# A nanobody against a HEPN domain-containing protein from *Campylobacter concisus*

The most distinctive residue of this site is an aspartate on a long target helix, flanked by a glutamate and a lysine. An acid in such a place invites a basic or hydrogen-bonding partner, while the mixed charges around it make the choice of neighbouring side chains delicate. The target is a HEPN domain-containing protein from *Campylobacter concisus*, and the sequence shown may be one domain of it. The binder is a nanobody, whose three CDR loops form the contact surface. Nothing here has been tested at the bench: structures and outcomes alike are computed.

Target sequence: MKEEELKKFHKDIFELNNAIKELSANPDSKPETINYLTKFIVLQMSGYIDKYIIYLISEFCDRKLETEEAKKFISSHTEKLTNMKSENIKSLFKKFNANWIKNISEHQWISLDEIVKTRHNVAHCKDTDIRLADYMDHFEKTVHTLKIIKNNMI

Starting nanobody: QVQLVESGGGVVQPGRSLRLSCAASGSTLLIYKMGWYRQAPGKQRELVASITIEGGYTNYADSVKGRFTISRDNSKNTMYLQMNSLKPEDTAVYYCYAKSLPTPSSRSKEDYEYWGQGTQVTVSS

This is the structural model for those sequences.
């Protein structure tokens, strides 16, 4: 995924948040509709995390690798990453360079994991109580964490 | 240690405009969100507007949508609140706030919140 596509995905998540809030303020809105949309935004947040990780590796490969064979090898092992929780992200990046994940607090990793865990529960049809404001805050912290990783990779 | 300094408050007539400023200094790299709260006499402090550091996405209280605009100058670590079409109901002390992640060495499980000292906005005839 290109950087501009990630920016659009980020914007679309915020627009969905705004739409959910507008519906919640309308007394005629059905609670089940609010619930479905809130589950959907968490799925989108998890998808954004996955796409950002793929972007980081692809961007690094484009800058630093000299051979197309090496780029193809890395791309083939990373292009379909999904459901990336903190332990998967740490393991993946340590195979490249452990310094890429330096200066990231446990609190930041916990916020990322809340999104991915809740996405898992939603996907498995588990009854999940989601407070939109809490998950937007988890998402904002996670976007900042991903930016820190990007800056460490430079 | 983040310091927030507000400016731009004052007394104005209904229908007029004010622009509040908030300058952030200190350890600002872990700030992920900034915004404005306000507190009217006898009422609880309420969110007015917020802006994300990454992406610049804004959120507004319903009572100020279309009248207030939050913005940020990345180069100066300064946030603004443009308040147009002011109403007597907007009279309050306005507080700048920032949310920051704890440092990696911190044992805290909670975000840090930093607050300015507030600036008075009074809208009266």
């Amino acid at each position: 995924m290109k950087e501009e596509e990630l920016k659009k995905f980020h914007k679309d998540i915020f627009e969905l948040n705004n739409a959910i809030k507008e519906l919640s303020a309308n007394p005629d809105s059905k609670p089940e509709t609010i619930n479905y949309l809130t589950k959907f935004i968490v799925l989108q947040m998890s998808g954004y995390i996955d796409k950002y990780i793929i972007y980081l590796i692809s961007e690094f490969c484009d800058r630093k690798l000299e051979t197309e064979e090496a780029k193809k090898f890395i791309s083939s092992h990373t292009e379909k990453l999904t459901n990336m929780k903190s332990e998967n992200i740490k393991s993946l990046f340590k195979k490249f360079n452990a310094n890429w994940i330096k200066n990231i607090s446990e609190h930041q990793w916990i916020s990322l994991d809340e999104i991915v865990k809740t996405r898992h529960n939603v996907a498995h049809c588990k009854d999940t109580d989601i407070r939109l404001a809490d998950y937007m805050d988890h998402f904002e912290k996670t976007v900042h964490t991903l930016k820190i990783i990007k800056n460490n990779m430079i | 240690q983040v310091q927030l300094v507000e400016s731009g408050g004052g007394v104005v007539q209904p229908g007029r405009s004010l622009r509040l400023s908030c300058a952030a200094s200190g350890s600002t790299l872990l700030i992920y969100k900034m915004g404005w709260y306000r507190q009217a006499p006898g009422k609880q402090r309420e969110l007015v507007a917020s802006i994300t550091i990454e992406g610049g996405y804004t959120n507004y209280a319903d009572s100020v949508k279309g009248r207030f605009t939050i913005s940020r100058d990345n180069s100066k670590n300064t946030m603004y609140l443009q308040m147009n079409s002011l109403k007597p109901e907007d009279t309050a002390v306005y507080y700048c706030y920032a949310k920051s992640l704890p440092t990696p060495s911190s044992r805290s499980k909670e975000d840090y919140e930093y607050w300015g000292q507030g600036t008075q906005v009074t809208v009266s005839s």

Residues are numbered sequentially along each chain, not by an antibody scheme. The aspartate is the target's Asp137, with Glu140 and Lys141 close by on the same helix. In the starting design, the binder's Tyr32 and Lys33 (CDR1) and Lys99 (CDR3) all engage Asp137. CDR2 reaches the target's first helix around His10 and Phe14, and also Lys147. CDR3 covers His107, Gln108 and the loop at Asn103 and Ile104. The starting design is the first reference; a substitution enters the reference only when its variant is predicted to bind better.

## Trial 1: Tyr32 to Trp with Thr52 to Tyr

One would expect the variant carrying Tyr32 to Trp (CDR1) and Thr52 to Tyr (CDR2), compared with the reference, to bind the target more tightly. Tyr32 hydrogen-bonds to the target's Asp137 and packs against Asp137, Glu140, Lys141 and His144; Trp32 keeps only the packing on Asp137 and Lys141. Thr52 touches Phe14 and Glu140, whereas Tyr52 packs on Met136, Asp137 and Glu140 and hydrogen-bonds to Asp137. The larger, still polar Tyr52 probably compensates for what position 32 gives up, but the two effects cannot be separated. Both substitutions are carried forward.

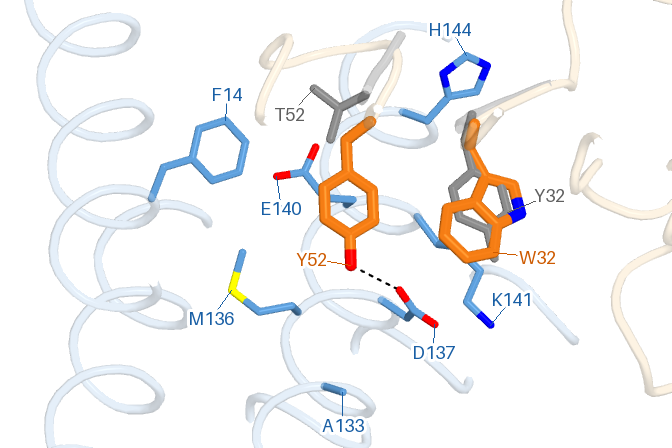
Close-up of Tyr32 to Trp and Thr52 to Tyr, with the old side chains gray, the new ones orange and target residues, including Met136, Asp137, Glu140 and Lys141, blue. Throughout, dashed lines are the polar contacts of just the one model drawn; the discussion ignores those that don't recur across predictions.

## Trial 2: Tyr57 to His with Glu110 to Gln

The model says that Tyr57 to His (CDR2) together with Glu110 to Gln (CDR3) leaves the interface with the target about as strong as before. In the reference, Tyr57 packs on the target's Phe14 and hydrogen-bonds to Asn17; His57 keeps the packing and loses the hydrogen bond. Residue 110 lies at the margin, grazing His107 with either side chain. The retained aromatic contact with Phe14 may be what matters most at position 57. The reference stays as it is.

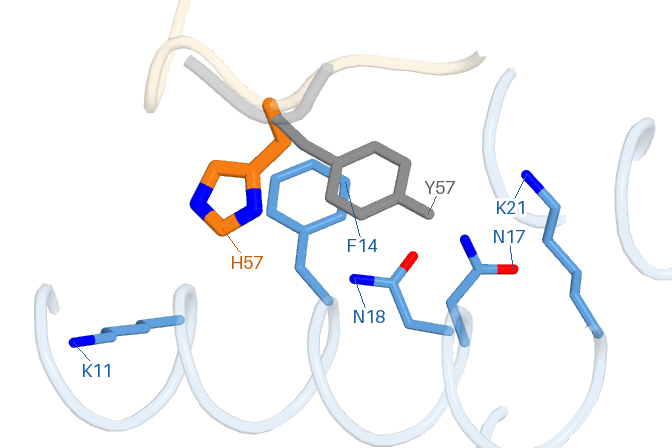
Close-up of Tyr57 to His, with the target's Lys11, Phe14, Asn17, Asn18 and Lys21.

## Trial 3: Leu30 to Tyr

For Leu30 to Tyr in CDR1, relative to the reference, predicted binding improves. Leu30 makes only glancing contact with the target's His144 and Ile148, near the end of the long helix. Tyr30 packs properly on Ile148, and the backbone of neighbouring Ile31 gains a hydrogen bond to His144. A likely reason is size: the longer aromatic side chain covers a greasy target residue that leucine hardly reaches. Tyr30 joins the reference.

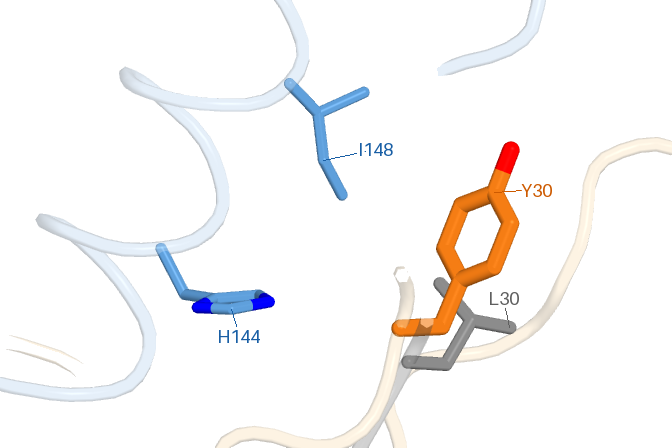
Close-up of Leu30 to Tyr, with the target's His144 and Ile148.

## Trial 4: Leu101 to Asp

If Leu101 to Asp is engineered into CDR3 of this binder, the target is predicted to find it a partner of about equal strength. Leu101 packs on the target's Gln108, Lys141 and His144. Asp101 retains the packing on Gln108, forms a salt bridge with Lys141 and hydrogen-bonds to His107. The new charge pairing plausibly pays for the lost nonpolar contact, leaving little net change. Leu101 remains in the reference.

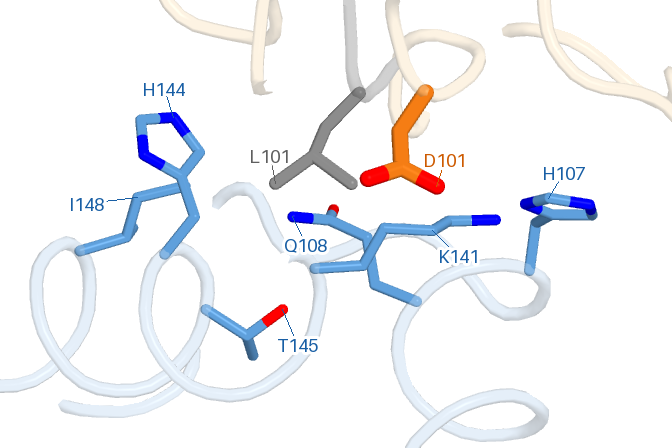
Close-up of Leu101 to Asp, with target residues including His107, Gln108, Lys141 and His144.

## Trial 5: Leu101 to Tyr

One would expect the Leu101 to Tyr variant, compared with the reference, to bind the target more weakly. Tyr101 still packs on the target's Gln108, Lys141 and His144, as Leu101 does, and its side chain adds a hydrogen bond to the backbone of Lys141. Elsewhere, the binder's Glu54 loses a hydrogen bond to His144. That single loss is a thin explanation, and the contacts at position 101 itself give no reason for the decline. Leu101 stays.

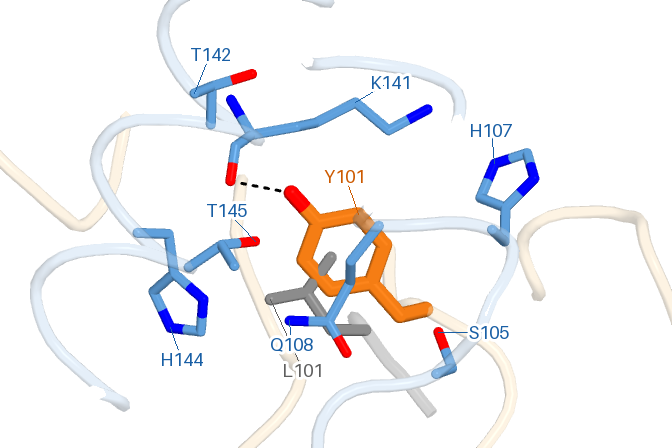
Close-up of Leu101 to Tyr, with target residues including His107, Gln108, Lys141 and His144.

## Trial 6: Gly55 to Leu

The model says that Gly55 to Leu, in CDR2, strengthens the interface with the target. Gly55 has no side chain and only brushes the target's His10 and Phe14. Leu55 packs on Phe139, Glu140 and Val143, while its backbone hydrogen-bonds to His10 and Glu140. The backbones of the adjacent Ile53 and Glu54 also gain hydrogen bonds to Glu140. In exchange, Ile31 loses its backbone hydrogen bond to His144. The gain probably reflects a nonpolar side chain meeting Phe139 and Val143 where there was none before. Leu55 is carried forward.

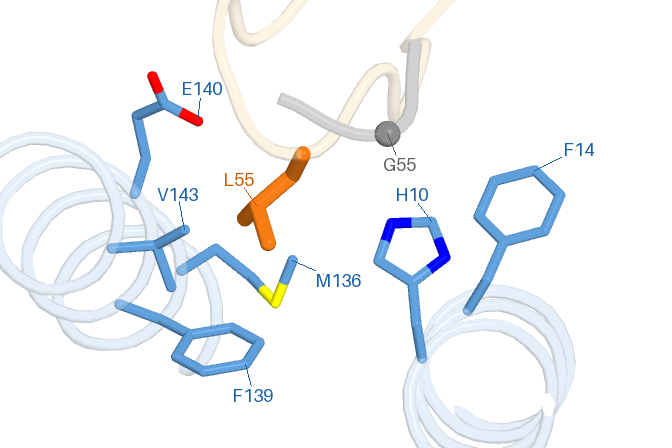
Close-up of Gly55 to Leu, with the target's His10, Phe14, Met136, Phe139, Glu140 and Val143.

## Trial 7: Lys109 to Gly

For Lys109 to Gly in CDR3, relative to the reference, predicted binding holds about level. The contact at this position is a hydrogen bond from the binder's backbone to the target's His107, and Gly109 makes it too. Ile53 loses its backbone hydrogen bond to Glu140, without a clear effect on the ranking. Since the lysine side chain makes no listed contact, removing it would plausibly cost little. Lys109 is kept.

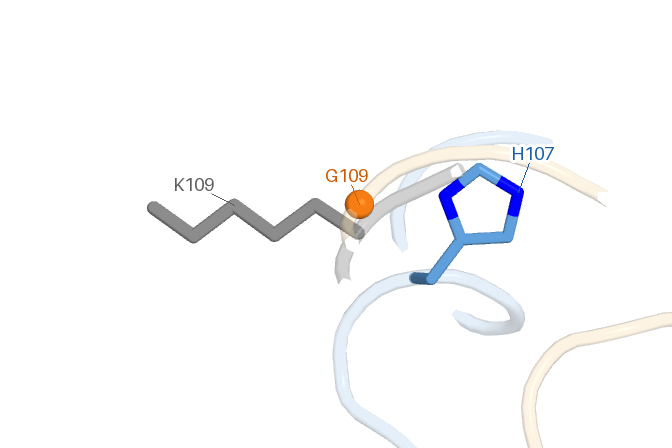
Close-up of Lys109 to Gly, with the target's His107.

## Trial 8: Glu113 to Asn

If Glu113 to Asn is engineered into this binder, the target is predicted to find it an essentially unchanged partner. This CDR3 residue has no steady contact with the target, either as the acidic glutamate or as the neutral asparagine. Being away from the interface probably explains why the loss of charge goes unnoticed. The reference does not change.

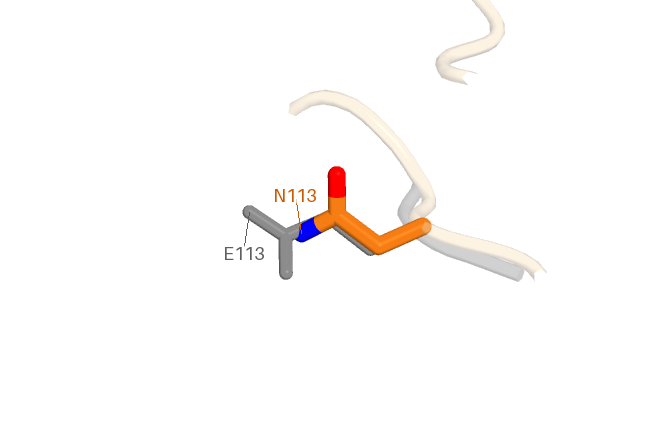
Close-up of Glu113 to Asn, with no target residue close enough to be drawn.

## Trial 9: Leu101 to Asn

One would expect the Leu101 to Asn variant, compared with the reference, to bind the target more weakly. Leu101 packs on the target's Gln108, Lys141 and His144; Asn101 only skims the first two. Tyr30 picks up packing on His144, but Leu29 loses its backbone hydrogen bond to that histidine and Glu54 its packing on Lys147. Asparagine is polar yet uncharged, so it probably offers neither leucine's nonpolar contact nor the salt bridge available to aspartate. Leu101 stays.

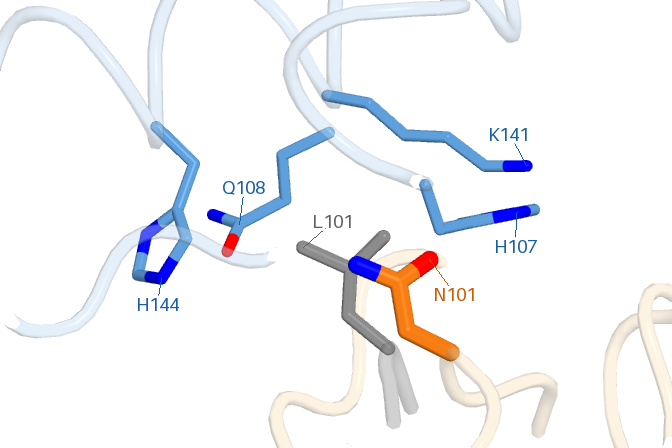
Close-up of Leu101 to Asn, with the target's His107, Gln108, Lys141 and His144.

## Trial 10: Thr103 to Ala

The model says that Thr103 to Ala, in CDR3, leaves the interface with the target about as it was. Neither threonine nor alanine makes a steady contact with the target, although Pro102 and Pro104 on either side both do. Trimming a side chain that touches nothing on the target would be expected to matter little. Thr103 remains in the reference.

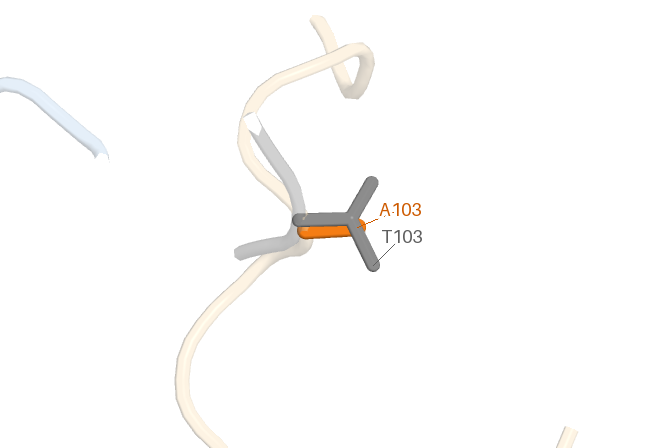
Close-up of Thr103 to Ala, with no target residue close enough to be drawn.

## Trial 11: Glu110 to Asp

For Glu110 to Asp in CDR3, relative to the reference, predicted binding persists at about the same level. Residue 110 makes no steady contact with the target before or after the substitution. The side chain becomes shorter but keeps its negative charge, a mild change at a position that appears to contribute little directly. Glu110 is retained.

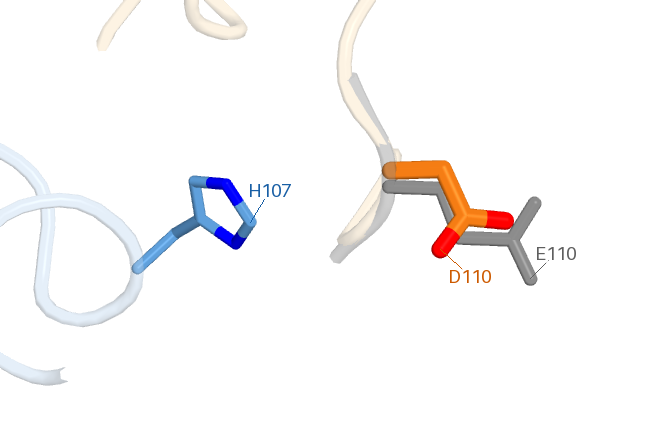
Close-up of Glu110 to Asp, with the target's His107.

## Trial 12: Thr103 to Ile with Asp111 to Tyr

If Thr103 to Ile and Asp111 to Tyr are engineered together into CDR3, the target is predicted to find the binder a much looser partner. Residue 103 has no steady contact in either form. Asp111, however, hydrogen-bonds to the target's His107 and forms a salt bridge with Lys141; Tyr111 makes no steady contact at all. Tyr30 also loses its hydrogen bond to the backbone of Asn103. Tyrosine cannot replace the acid's charge opposite Lys141, which probably contributes, though the pair was not tried apart. Neither substitution is kept.

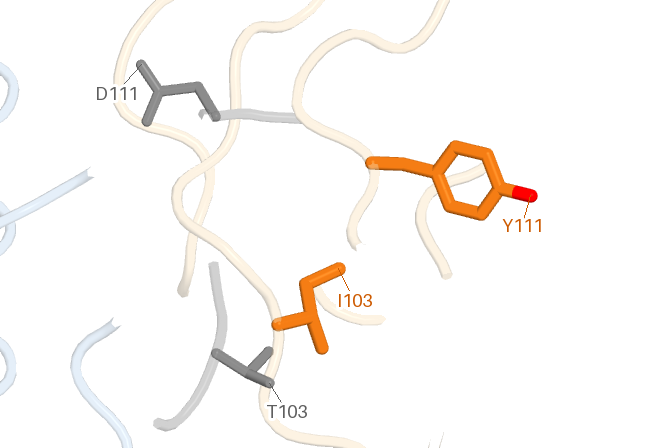
Close-up of Asp111 to Tyr and Thr103 to Ile, with the old binder laid onto the new pose and no target residue close enough to be drawn.

## Trial 13: Tyr52 to Thr

One would expect the Tyr52 to Thr variant, compared with the reference, to bind the target about as tightly. This restores the starting residue in CDR2. Tyr52 packs on the target's Met136, Asp137 and Glu140 and hydrogen-bonds to Asp137; Thr52 packs on Glu140 alone and hydrogen-bonds to it. Leu29 gains packing on Ile148 and Leu55 on His10, which may offset the smaller side chain. Tyr52 stays in the reference.

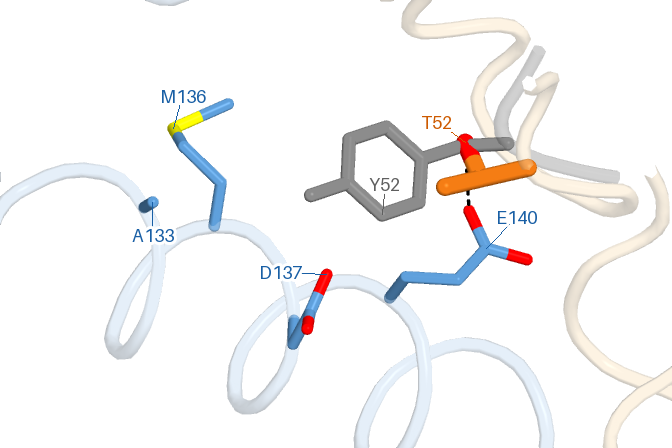
Close-up of Tyr52 to Thr, with the target's Ala133, Met136, Asp137 and Glu140.

## Trial 14: Ile31 to Asp

The model says that Ile31 to Asp, in CDR1, severely weakens the interface with the target. Ile31 only grazes the target's His144, yet with Asp31 the prediction no longer settles on a reliable placement of the binder. The substitution exchanges a nonpolar side chain for a charged one, but so slight a contact does not explain so large a loss. Ile31 is kept.

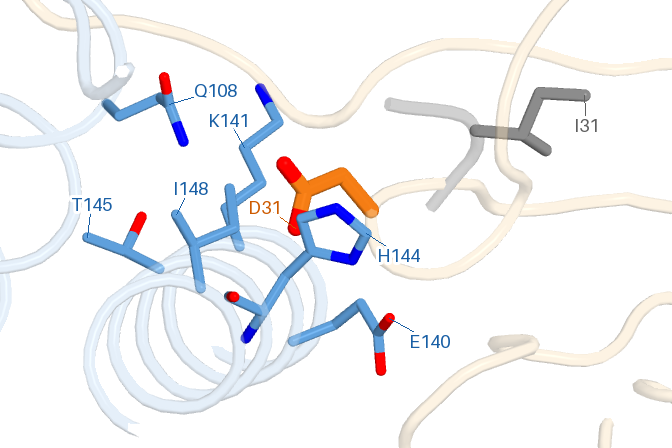
Close-up of Ile31 to Asp, with the variant laid onto the earlier design's pose and target residues including Glu140, Lys141, His144 and Ile148.

## Trial 15: Glu54 to Lys

For Glu54 to Lys in CDR2, relative to the reference, predicted binding deteriorates sharply. Glu54 forms a salt bridge with the target's Lys147, packs on Glu140, Val143, His144 and Lys147, and hydrogen-bonds to Glu140 through its backbone. With Lys54, no trustworthy placement of the binder emerges. Reversing the charge sets lysine against lysine, and that repulsion is a likely cause. Glu54 stays.

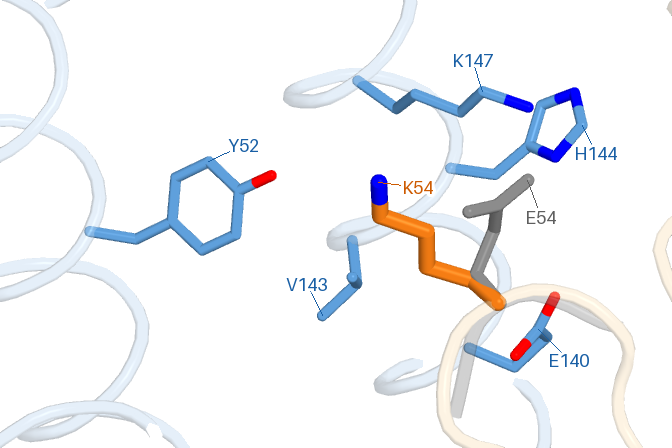
Close-up of Glu54 to Lys, with the variant laid onto the earlier design's pose and the target's Tyr52, Glu140, Val143, His144 and Lys147.

## The final design

The best design carries Leu30 to Tyr, Tyr32 to Trp, Thr52 to Tyr and Gly55 to Leu. It is predicted to bind far better than the starting design, with a confidently modelled interface.

Final nanobody: QVQLVESGGGVVQPGRSLRLSCAASGSTLYIWKMGWYRQAPGKQRELVASIYIELGYTNYADSVKGRFTISRDNSKNTMYLQMNSLKPEDTAVYYCYAKSLPTPSSRSKEDYEYWGQGTQVTVSS

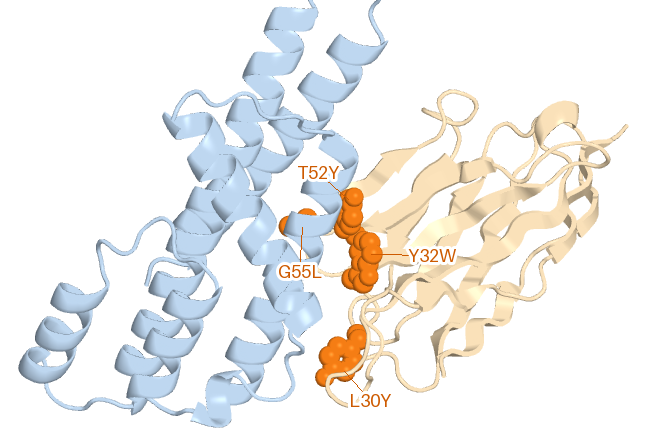
The whole final complex, with the target pale blue, the binder pale orange and the side chains that differ from the start shown as orange spheres.

## What this target wants from a binder

The predictions favor a binder that fills the nonpolar patches of the site and matches its charges. In CDR2, position 55 favors leucine over glycine, against the target's Phe139 and Val143. In CDR1, position 30 favors tyrosine over leucine, against Ile148. Tryptophan at 32 and tyrosine at 52 arrive together in a better variant, but threonine at 52 later does about as well, so tyrosine there looks optional in the improved design. Tryptophan's own share remains unproven.

Acids suit the positions facing target lysines. Glu54 pairs with Lys147, and a lysine there is best avoided. Asp111 pairs with Lys141, and its loss probably hurts, though that rests on a double substitution. Position 101 accepts leucine or aspartate about equally, while asparagine and tyrosine are predicted to be worse. Lys33 opposite Asp137 fits the same charge logic but was never varied.

Ile31 is best left alone, at least as far as aspartate is concerned, despite its slight contact. Histidine appears tolerable at position 57, though it was tried only alongside a change at 110. The mild changes tried at 103, 109, 110 and 113 make little predicted difference, so these positions offer room for adjustment more than routes to tighter binding.